Substitutions in a minibinder against a glutaredoxin domain-containing protein

The surface that the binder covered ran from a partly hydrophobic helix, across a polar loop and a short strand, to an acidic helix. It belonged to a glutaredoxin domain-containing protein from Verrucomicrobiota. Every structure and outcome described here was computed, and none was measured.

Target sequence: MHRNTPTLYIQSGSHACREAMAFFAQHGVSLDVRKVDDSPQNLQRLLEVTEQTETPTFVYKDCIITDFTIEEFLDEIQTYPDILRDLGLSLEALED

Starting binder sequence: SFTMLERVMIAHVLSKKPEFAGLSDAEILAIYLRRAREREAAAEEDRRLHRLGLIPPGAARRR

The 63-residue binder laid its first helix against target P40, L43, Q44 and L47. Its second helix ran past target Q52, T53 and E54 toward D67, and its C-terminal tail lay beside target E71, E72 and D75. In each round, a script made substitutions in the incumbent, the best design so far, and the variant was compared with it.

Round 1. M9→A came out far behind in the prediction. In the binder's first helix, M9 had rested against target P40, L43, Q44 and L47, whereas the alanine variant could not be placed reliably on the target. Alanine's methyl group probably fell short of filling this largely nonpolar patch.

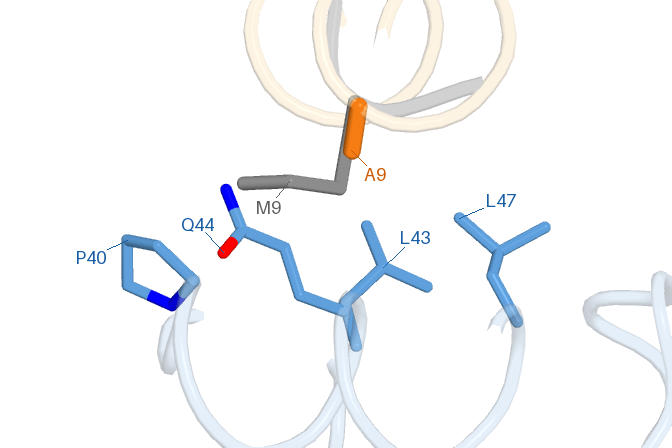
M9→A beside target P40, L43, Q44 and L47, with the old side chain gray, the new one orange and target residues blue. Each close-up shows one of several predicted models, with close polar atoms joined by dashes; the description keeps to bonds found in a majority of the models.

Round 2. E6→D, L14→M and R61→W together were predicted to impair binding severely. In the first helix, E6 had touched target L43 and L14 had touched target E51. In the tail, R61 had hydrogen-bonded to the backbone of target T66 and D67, leaned on F68 and formed a salt bridge with E72. The variant had no dependable pose. Tryptophan cannot replace that charge pairing, although the other changes may also have hurt.

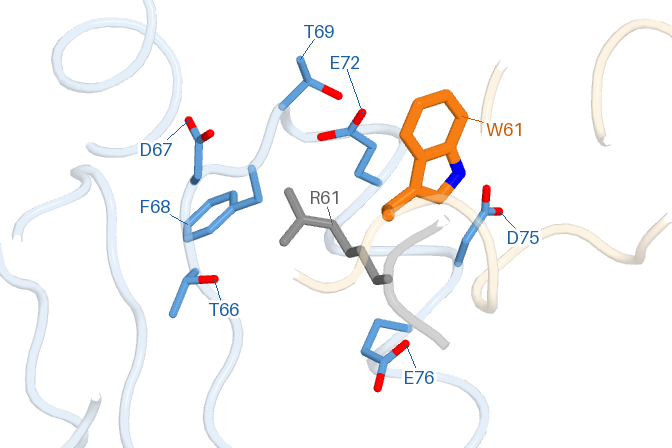
R61→W near target T66, D67, F68 and E72.

Round 3. With E6→F, K17→H and H50→M, predicted binding was much weaker. At stake were E6's contact with target L43, a salt bridge from binder loop residue K17 to target E51, and a hydrogen bond from H50, in the second helix, to target E71. The placement became uncertain, leaving no way to divide the blame.

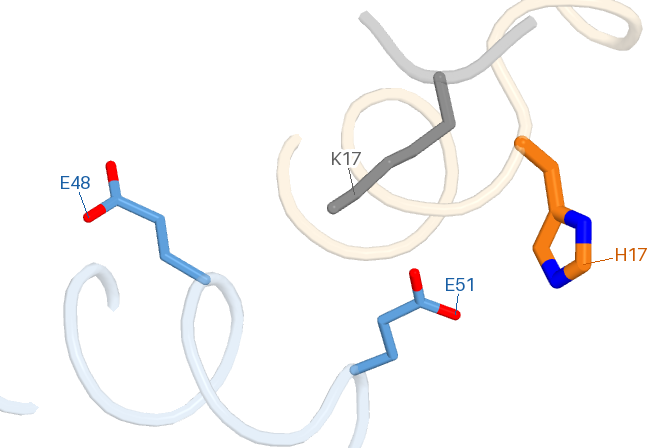
K17→H overlaid on the incumbent's pose, with target E48 and E51.

Round 4. L5→V and A43→L came out ahead in the prediction and were carried forward. In the first helix, valine lost the steady contacts that L5 had made with target P40 and L43. In the second helix, the new leucine reached target D67, which alanine had not. That added packing plausibly helped, but neither substitution was tested alone.

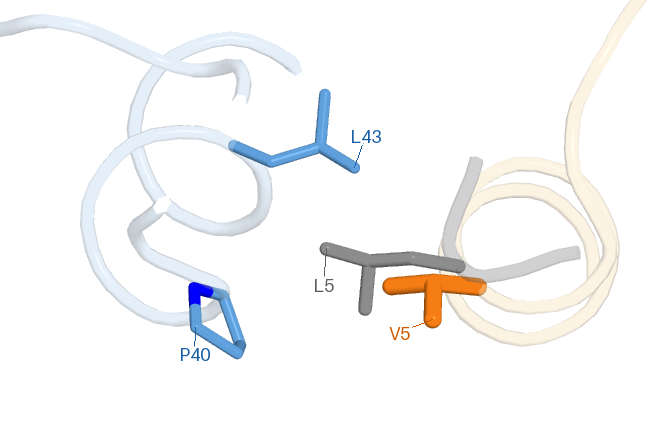
L5→V beside target P40 and L43.

Round 5. Y32→T and R39→D, both in the second helix, fell far behind in the prediction. Y32 had hydrogen-bonded to the side chain and backbone of target T53, and R39 had lain against target Q52. No reliable arrangement emerged. Threonine has much less reach than tyrosine, and aspartate may have been repelled by nearby target E54.

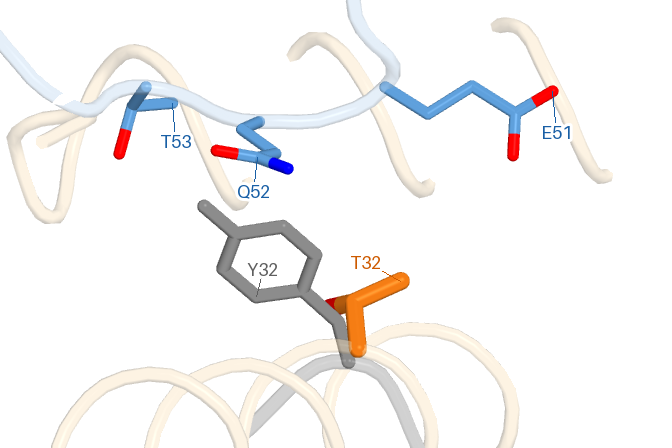
Y32→T overlaid on the incumbent's pose, with target E51, Q52 and T53.

Round 6. Predicted binding was far weaker after R47→H, R61→G and R62→I, and the pose was uncertain. Both R47, in the second helix, and R61 had formed salt bridges with target E72 and hydrogen bonds to the backbone around D67. Tail residue R62 had no lasting contact. Removing so much positive charge opposite an acidic surface was a likely cause.

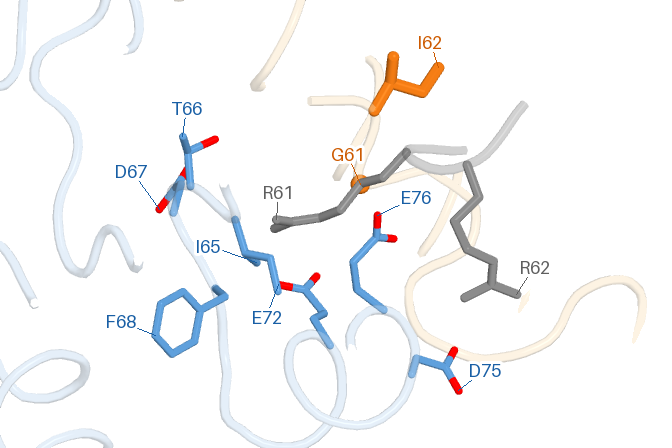
R61→G and R62→I near target T66, D67, F68 and E72.

Round 7. R39→K and R61→F were predicted to impair binding greatly. The lysine hydrogen-bonded to target T66, where R39 had touched Q52, and binder K17 gained a hydrogen bond to the backbone of target E48. Phenylalanine, however, kept none of R61's links to target T66, D67 and E72. The new hydrogen bonds apparently could not make up for that loss.

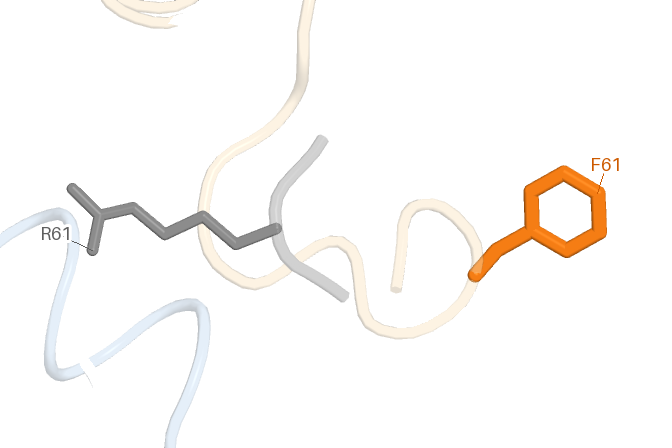
R61→F with the old binder overlaid on the new pose and no target residue close enough to be drawn.

Round 8. K17→S, A36→K and H50→Y gave stronger predicted binding, and this variant became the incumbent. Serine gave up K17's salt bridge with target E51, and tyrosine only grazed target E71, to which H50 had hydrogen-bonded. In the second helix, K36 formed a salt bridge with target E54, where alanine had made no steady contact. Binder F2 also settled against target T53, while binder E40 came close to the like-charged E54. The new salt bridge may have outweighed the losses, though it was not isolated.

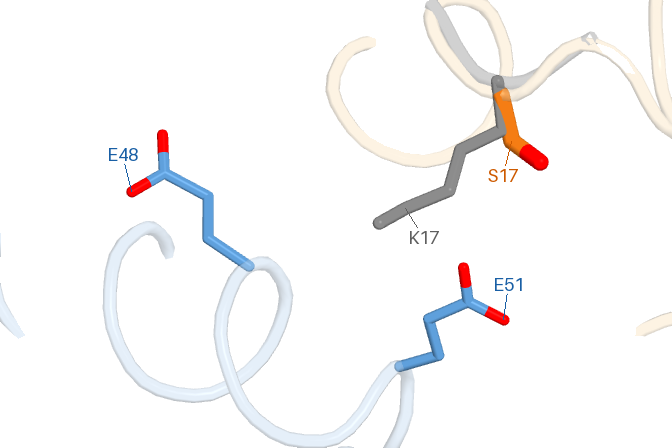
K17→S beside target E48 and E51.

Round 9. Y32→Q, P57→Y and R62→G came out far behind in the prediction, without a trustworthy pose. Y32 had both packed against and hydrogen-bonded to target T53, tail residue P57 had rested on target E71 and E72, and R62 had no stable partner. Replacing the rigid proline might have loosened the tail, but the contacts did not single out a cause.

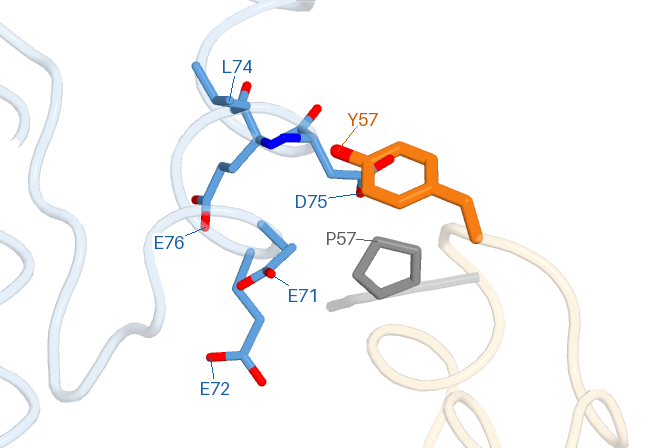
P57→Y overlaid on the incumbent's pose, with target E71, E72 and D75.

Round 10. For L14→A with R61→F, predicted binding was much weaker and the binder's position unresolved. Alanine shortened the side chain that had met target E51. Phenylalanine again removed the group that bound target E72 and the T66 and D67 backbone. An aromatic ring seemed a poor substitute there, although position 61 had never been changed alone.

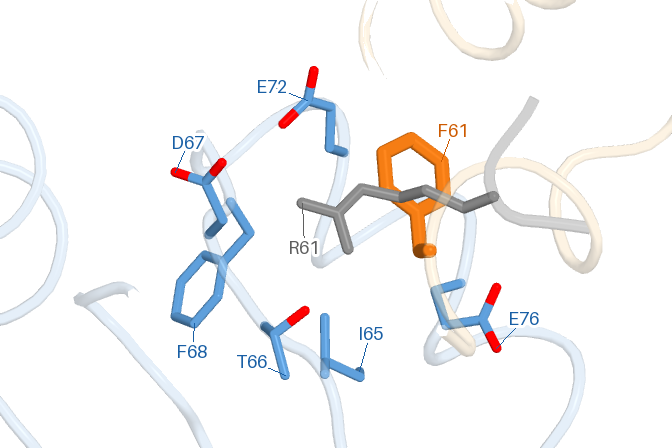
R61→F near target T66, D67, F68 and E72.

Round 11. G58→R was predicted to improve binding and joined the incumbent. The tail glycine had only brushed target E72 and D75. Arginine packed against target E72 and E76, formed salt bridges with both and hydrogen-bonded to the backbone of T66 and D67. The backbone of binder R58 and A59 bonded to target D75, and binder Y50 gained a hydrogen bond to E71. Meanwhile, binder P57 left target E71 and E72, and R61 released the T66 backbone. Arginine's long, positive, hydrogen-donating side chain appeared to suit this acidic site, partly taking over from R61.

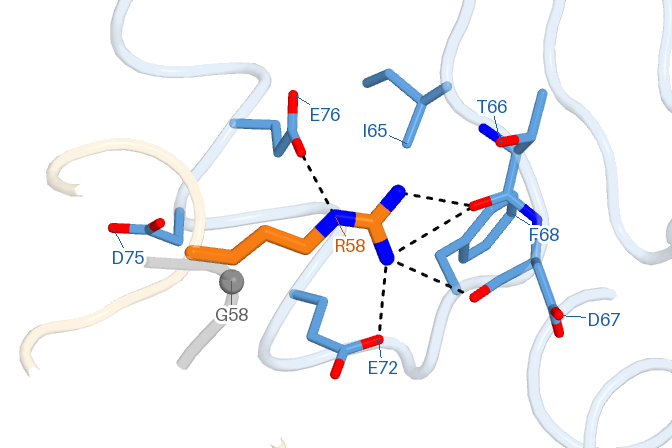
G58→R among target T66, D67, E72, D75 and E76.

Round 12. V5→M, Y32→L and R58→H left the variant far behind in the prediction, with no convincing placement. V5 had by then come to touch target P40, and Y32 lay against target Q52 and T53. Leucine lacks the hydroxyl that bonded to T53, and the shorter, mostly neutral histidine was unlikely to reproduce R58's salt bridges. Any of the changes could have contributed.

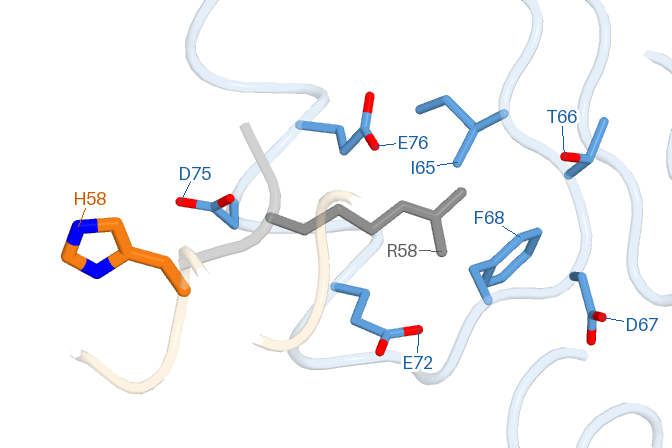
R58→H overlaid on the incumbent's pose, with target T66, D67, E72 and E76.

Round 13. Predicted binding was weaker with V13→I, E40→N and L43→E. In the first helix, isoleucine kept valine's contacts with target Q44, L47 and E48. In the second, asparagine removed a negative charge near target E54, but glutamate at binder position 43 traded packing on target D67 for a like-charge encounter with E72. Binder V5 also left target P40, and R58 lost part of its hold on D75 and E76. The new repulsion was the likeliest explanation.

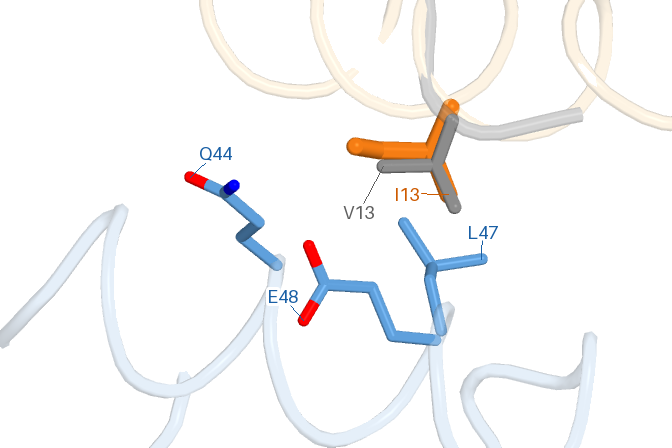
V13→I beside target Q44, L47 and E48.

Round 14. M9→P, L43→Y and R58→S were predicted to impair binding heavily, and the binder adopted a different pose. Proline left the patch at target P40, L43 and Q44 and merely skimmed E92. Tyrosine grazed target E72 instead of packing on D67, and serine retained none of R58's contacts. Proline lacks the backbone NH that a helix needs, so it may have distorted the first helix.

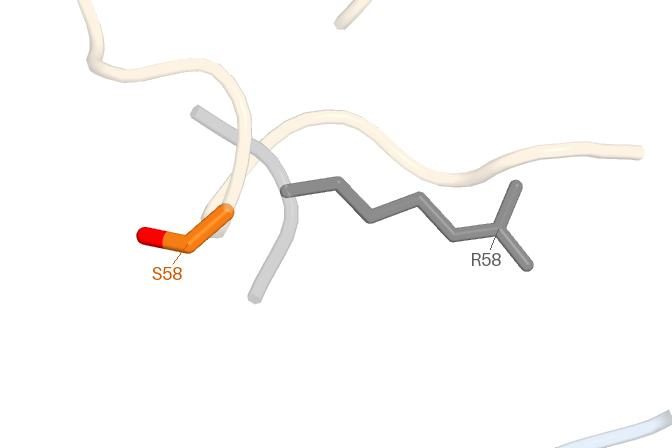
R58→S with the old binder overlaid on the new pose and no target residue near enough to be drawn.

Round 15. R39→S and A59→S came out behind in the prediction. Serine at binder position 39 lost arginine's packing on target Q52 and its salt bridge with E54. In the tail, S59 touched target D75 and E76, but the backbone hydrogen bonds from binder positions 58 and 59 to D75 disappeared. Packing elsewhere showed both gains and losses. A looser tail, the missing arginine or both could have been responsible.

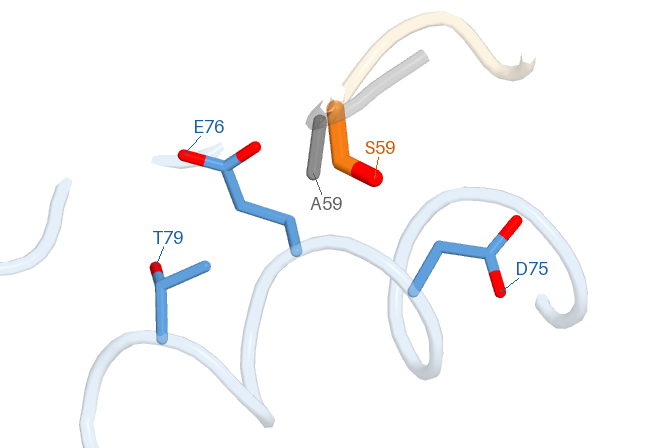
A59→S beside target D75, E76 and T79.

Round 16. M9→I and R39→M left predicted binding about unchanged, so the incumbent stayed. Isoleucine still covered target P40 and Q44, though no longer L43, suggesting that another sizeable hydrophobic residue could serve where alanine had not. M39 made no steady contact, while binder K36 added packing on target E54. R39's salt bridge therefore looked dispensable in this combination.

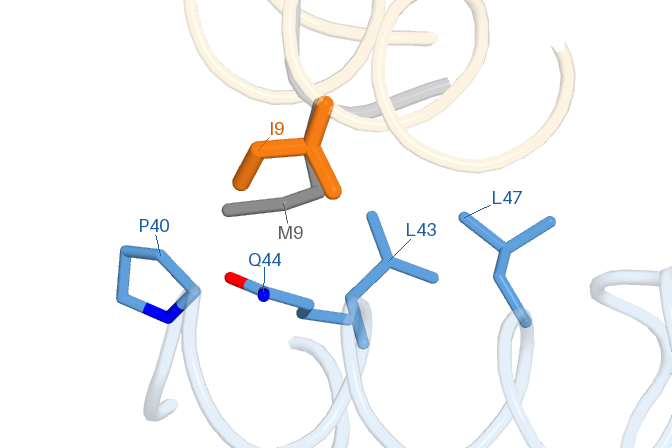
M9→I beside target P40, L43, Q44 and L47.

Round 17. With L14→Y alone, predicted binding was far weaker. Leucine had lain against target E51 near the end of the binder's first helix, and the tyrosine variant found no secure pose. The larger ring may have crowded the interface or disturbed the binder's fold, but that modest contact did not explain so large an effect.

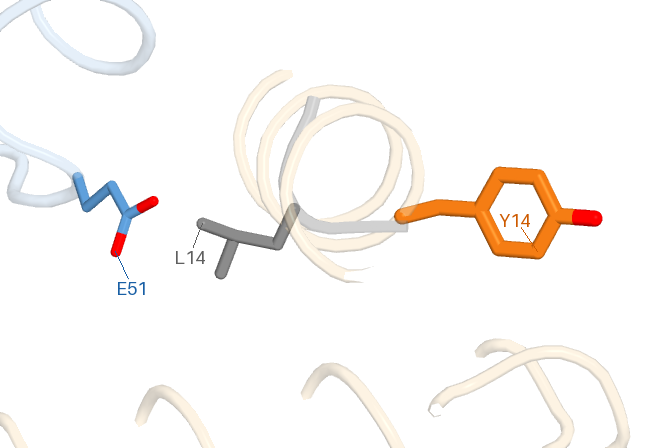
L14→Y overlaid on the incumbent's pose, with target E51.

Round 18. Y32→A, R37→E and R58→G came out roughly level in the prediction and were not kept. Alanine lost Y32's contacts with target Q52 and T53, second-helix position 37 had no steady partner before or after, and glycine only brushed target E72 and D75. The pose shifted, and binder F2, V5 and Y50 also lost interactions. However, binder M9 regained target L47, and R61 returned to the T66 backbone and E72. This rearrangement may have compensated, so neither Y32 nor R58 appeared indispensable.

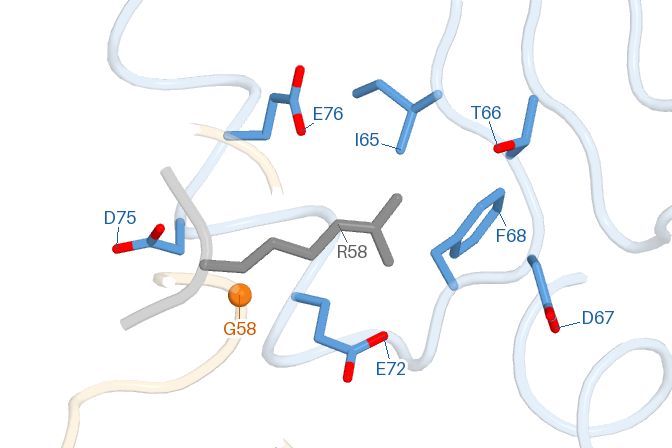
R58→G near target T66, D67, E72, D75 and E76.

Round 19. E6→G and R58→T fell far behind in the prediction. Glycine scarcely reached target L43, where E6 had packed. Threonine touched target D75 and E76 but lacked R58's salt bridges and hydrogen bonds. Binder Y32 lost its packing on target Q52 and T53, and A59 lost its hydrogen bond to D75, although R61 paired with E72. Since R58 had been removed without harm in round 18, glycine destabilizing the first helix was a plausible contributor.

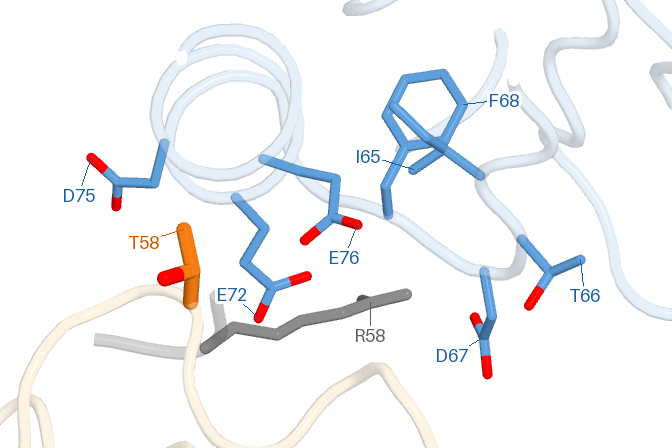
R58→T near target T66, D67, E72, D75 and E76.

The best design overall was the incumbent from round 11, carrying L5→V, K17→S, A36→K, A43→L, H50→Y and G58→R. Its interface was modelled with confidence, and its predicted binding was far stronger than that of the starting design.

Final binder sequence: SFTMVERVMIAHVLSKSPEFAGLSDAEILAIYLRRKREREAALEEDRRLYRLGLIPPRAARRR

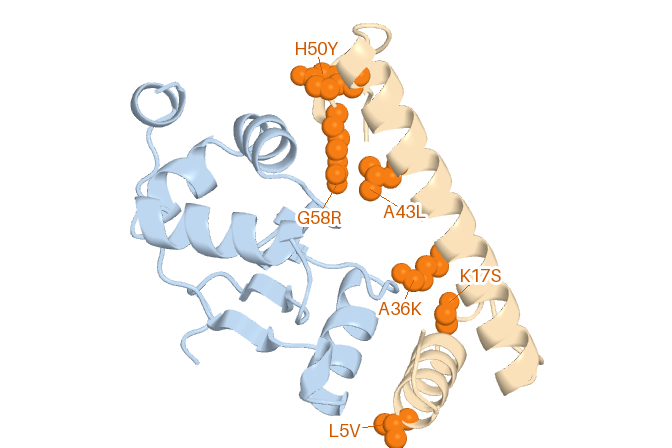
The whole final complex, with the target pale blue, the binder pale orange and the side chains that differ from the start as orange spheres.

Against target P40, L43, Q44 and L47, the predictions favored an intact helix with a sizeable hydrophobic residue at binder position 9, either methionine or isoleucine, supported by I10 and V13. They favored keeping L14 beside target E51. Every variant that changed binder E6 also fared poorly, though always alongside other substitutions.

Along the target's Q52 to E54 loop, the favored design offered Y32 for hydrogen bonding to T53 and positive charge, from K36 and R39, for E54. Both Y32 and R39 could be replaced in particular combinations. Binder L43 supplied uncharged packing against target D67.

At target E72 and E76 and the backbone of T66 and D67, the predictions favored arginine: R47 from the second helix and another from the tail, best placed at position 58, with R61 as an apparent alternative. The tail's backbone met target D75, and binder Y50 met E71. The changes to avoid, on these predictions, were alanine at binder position 9, tyrosine at 14 and, less certainly, proline or glycine in the first helix, negative charge facing the target's acidic residues, and stripping arginine from the site around target E72.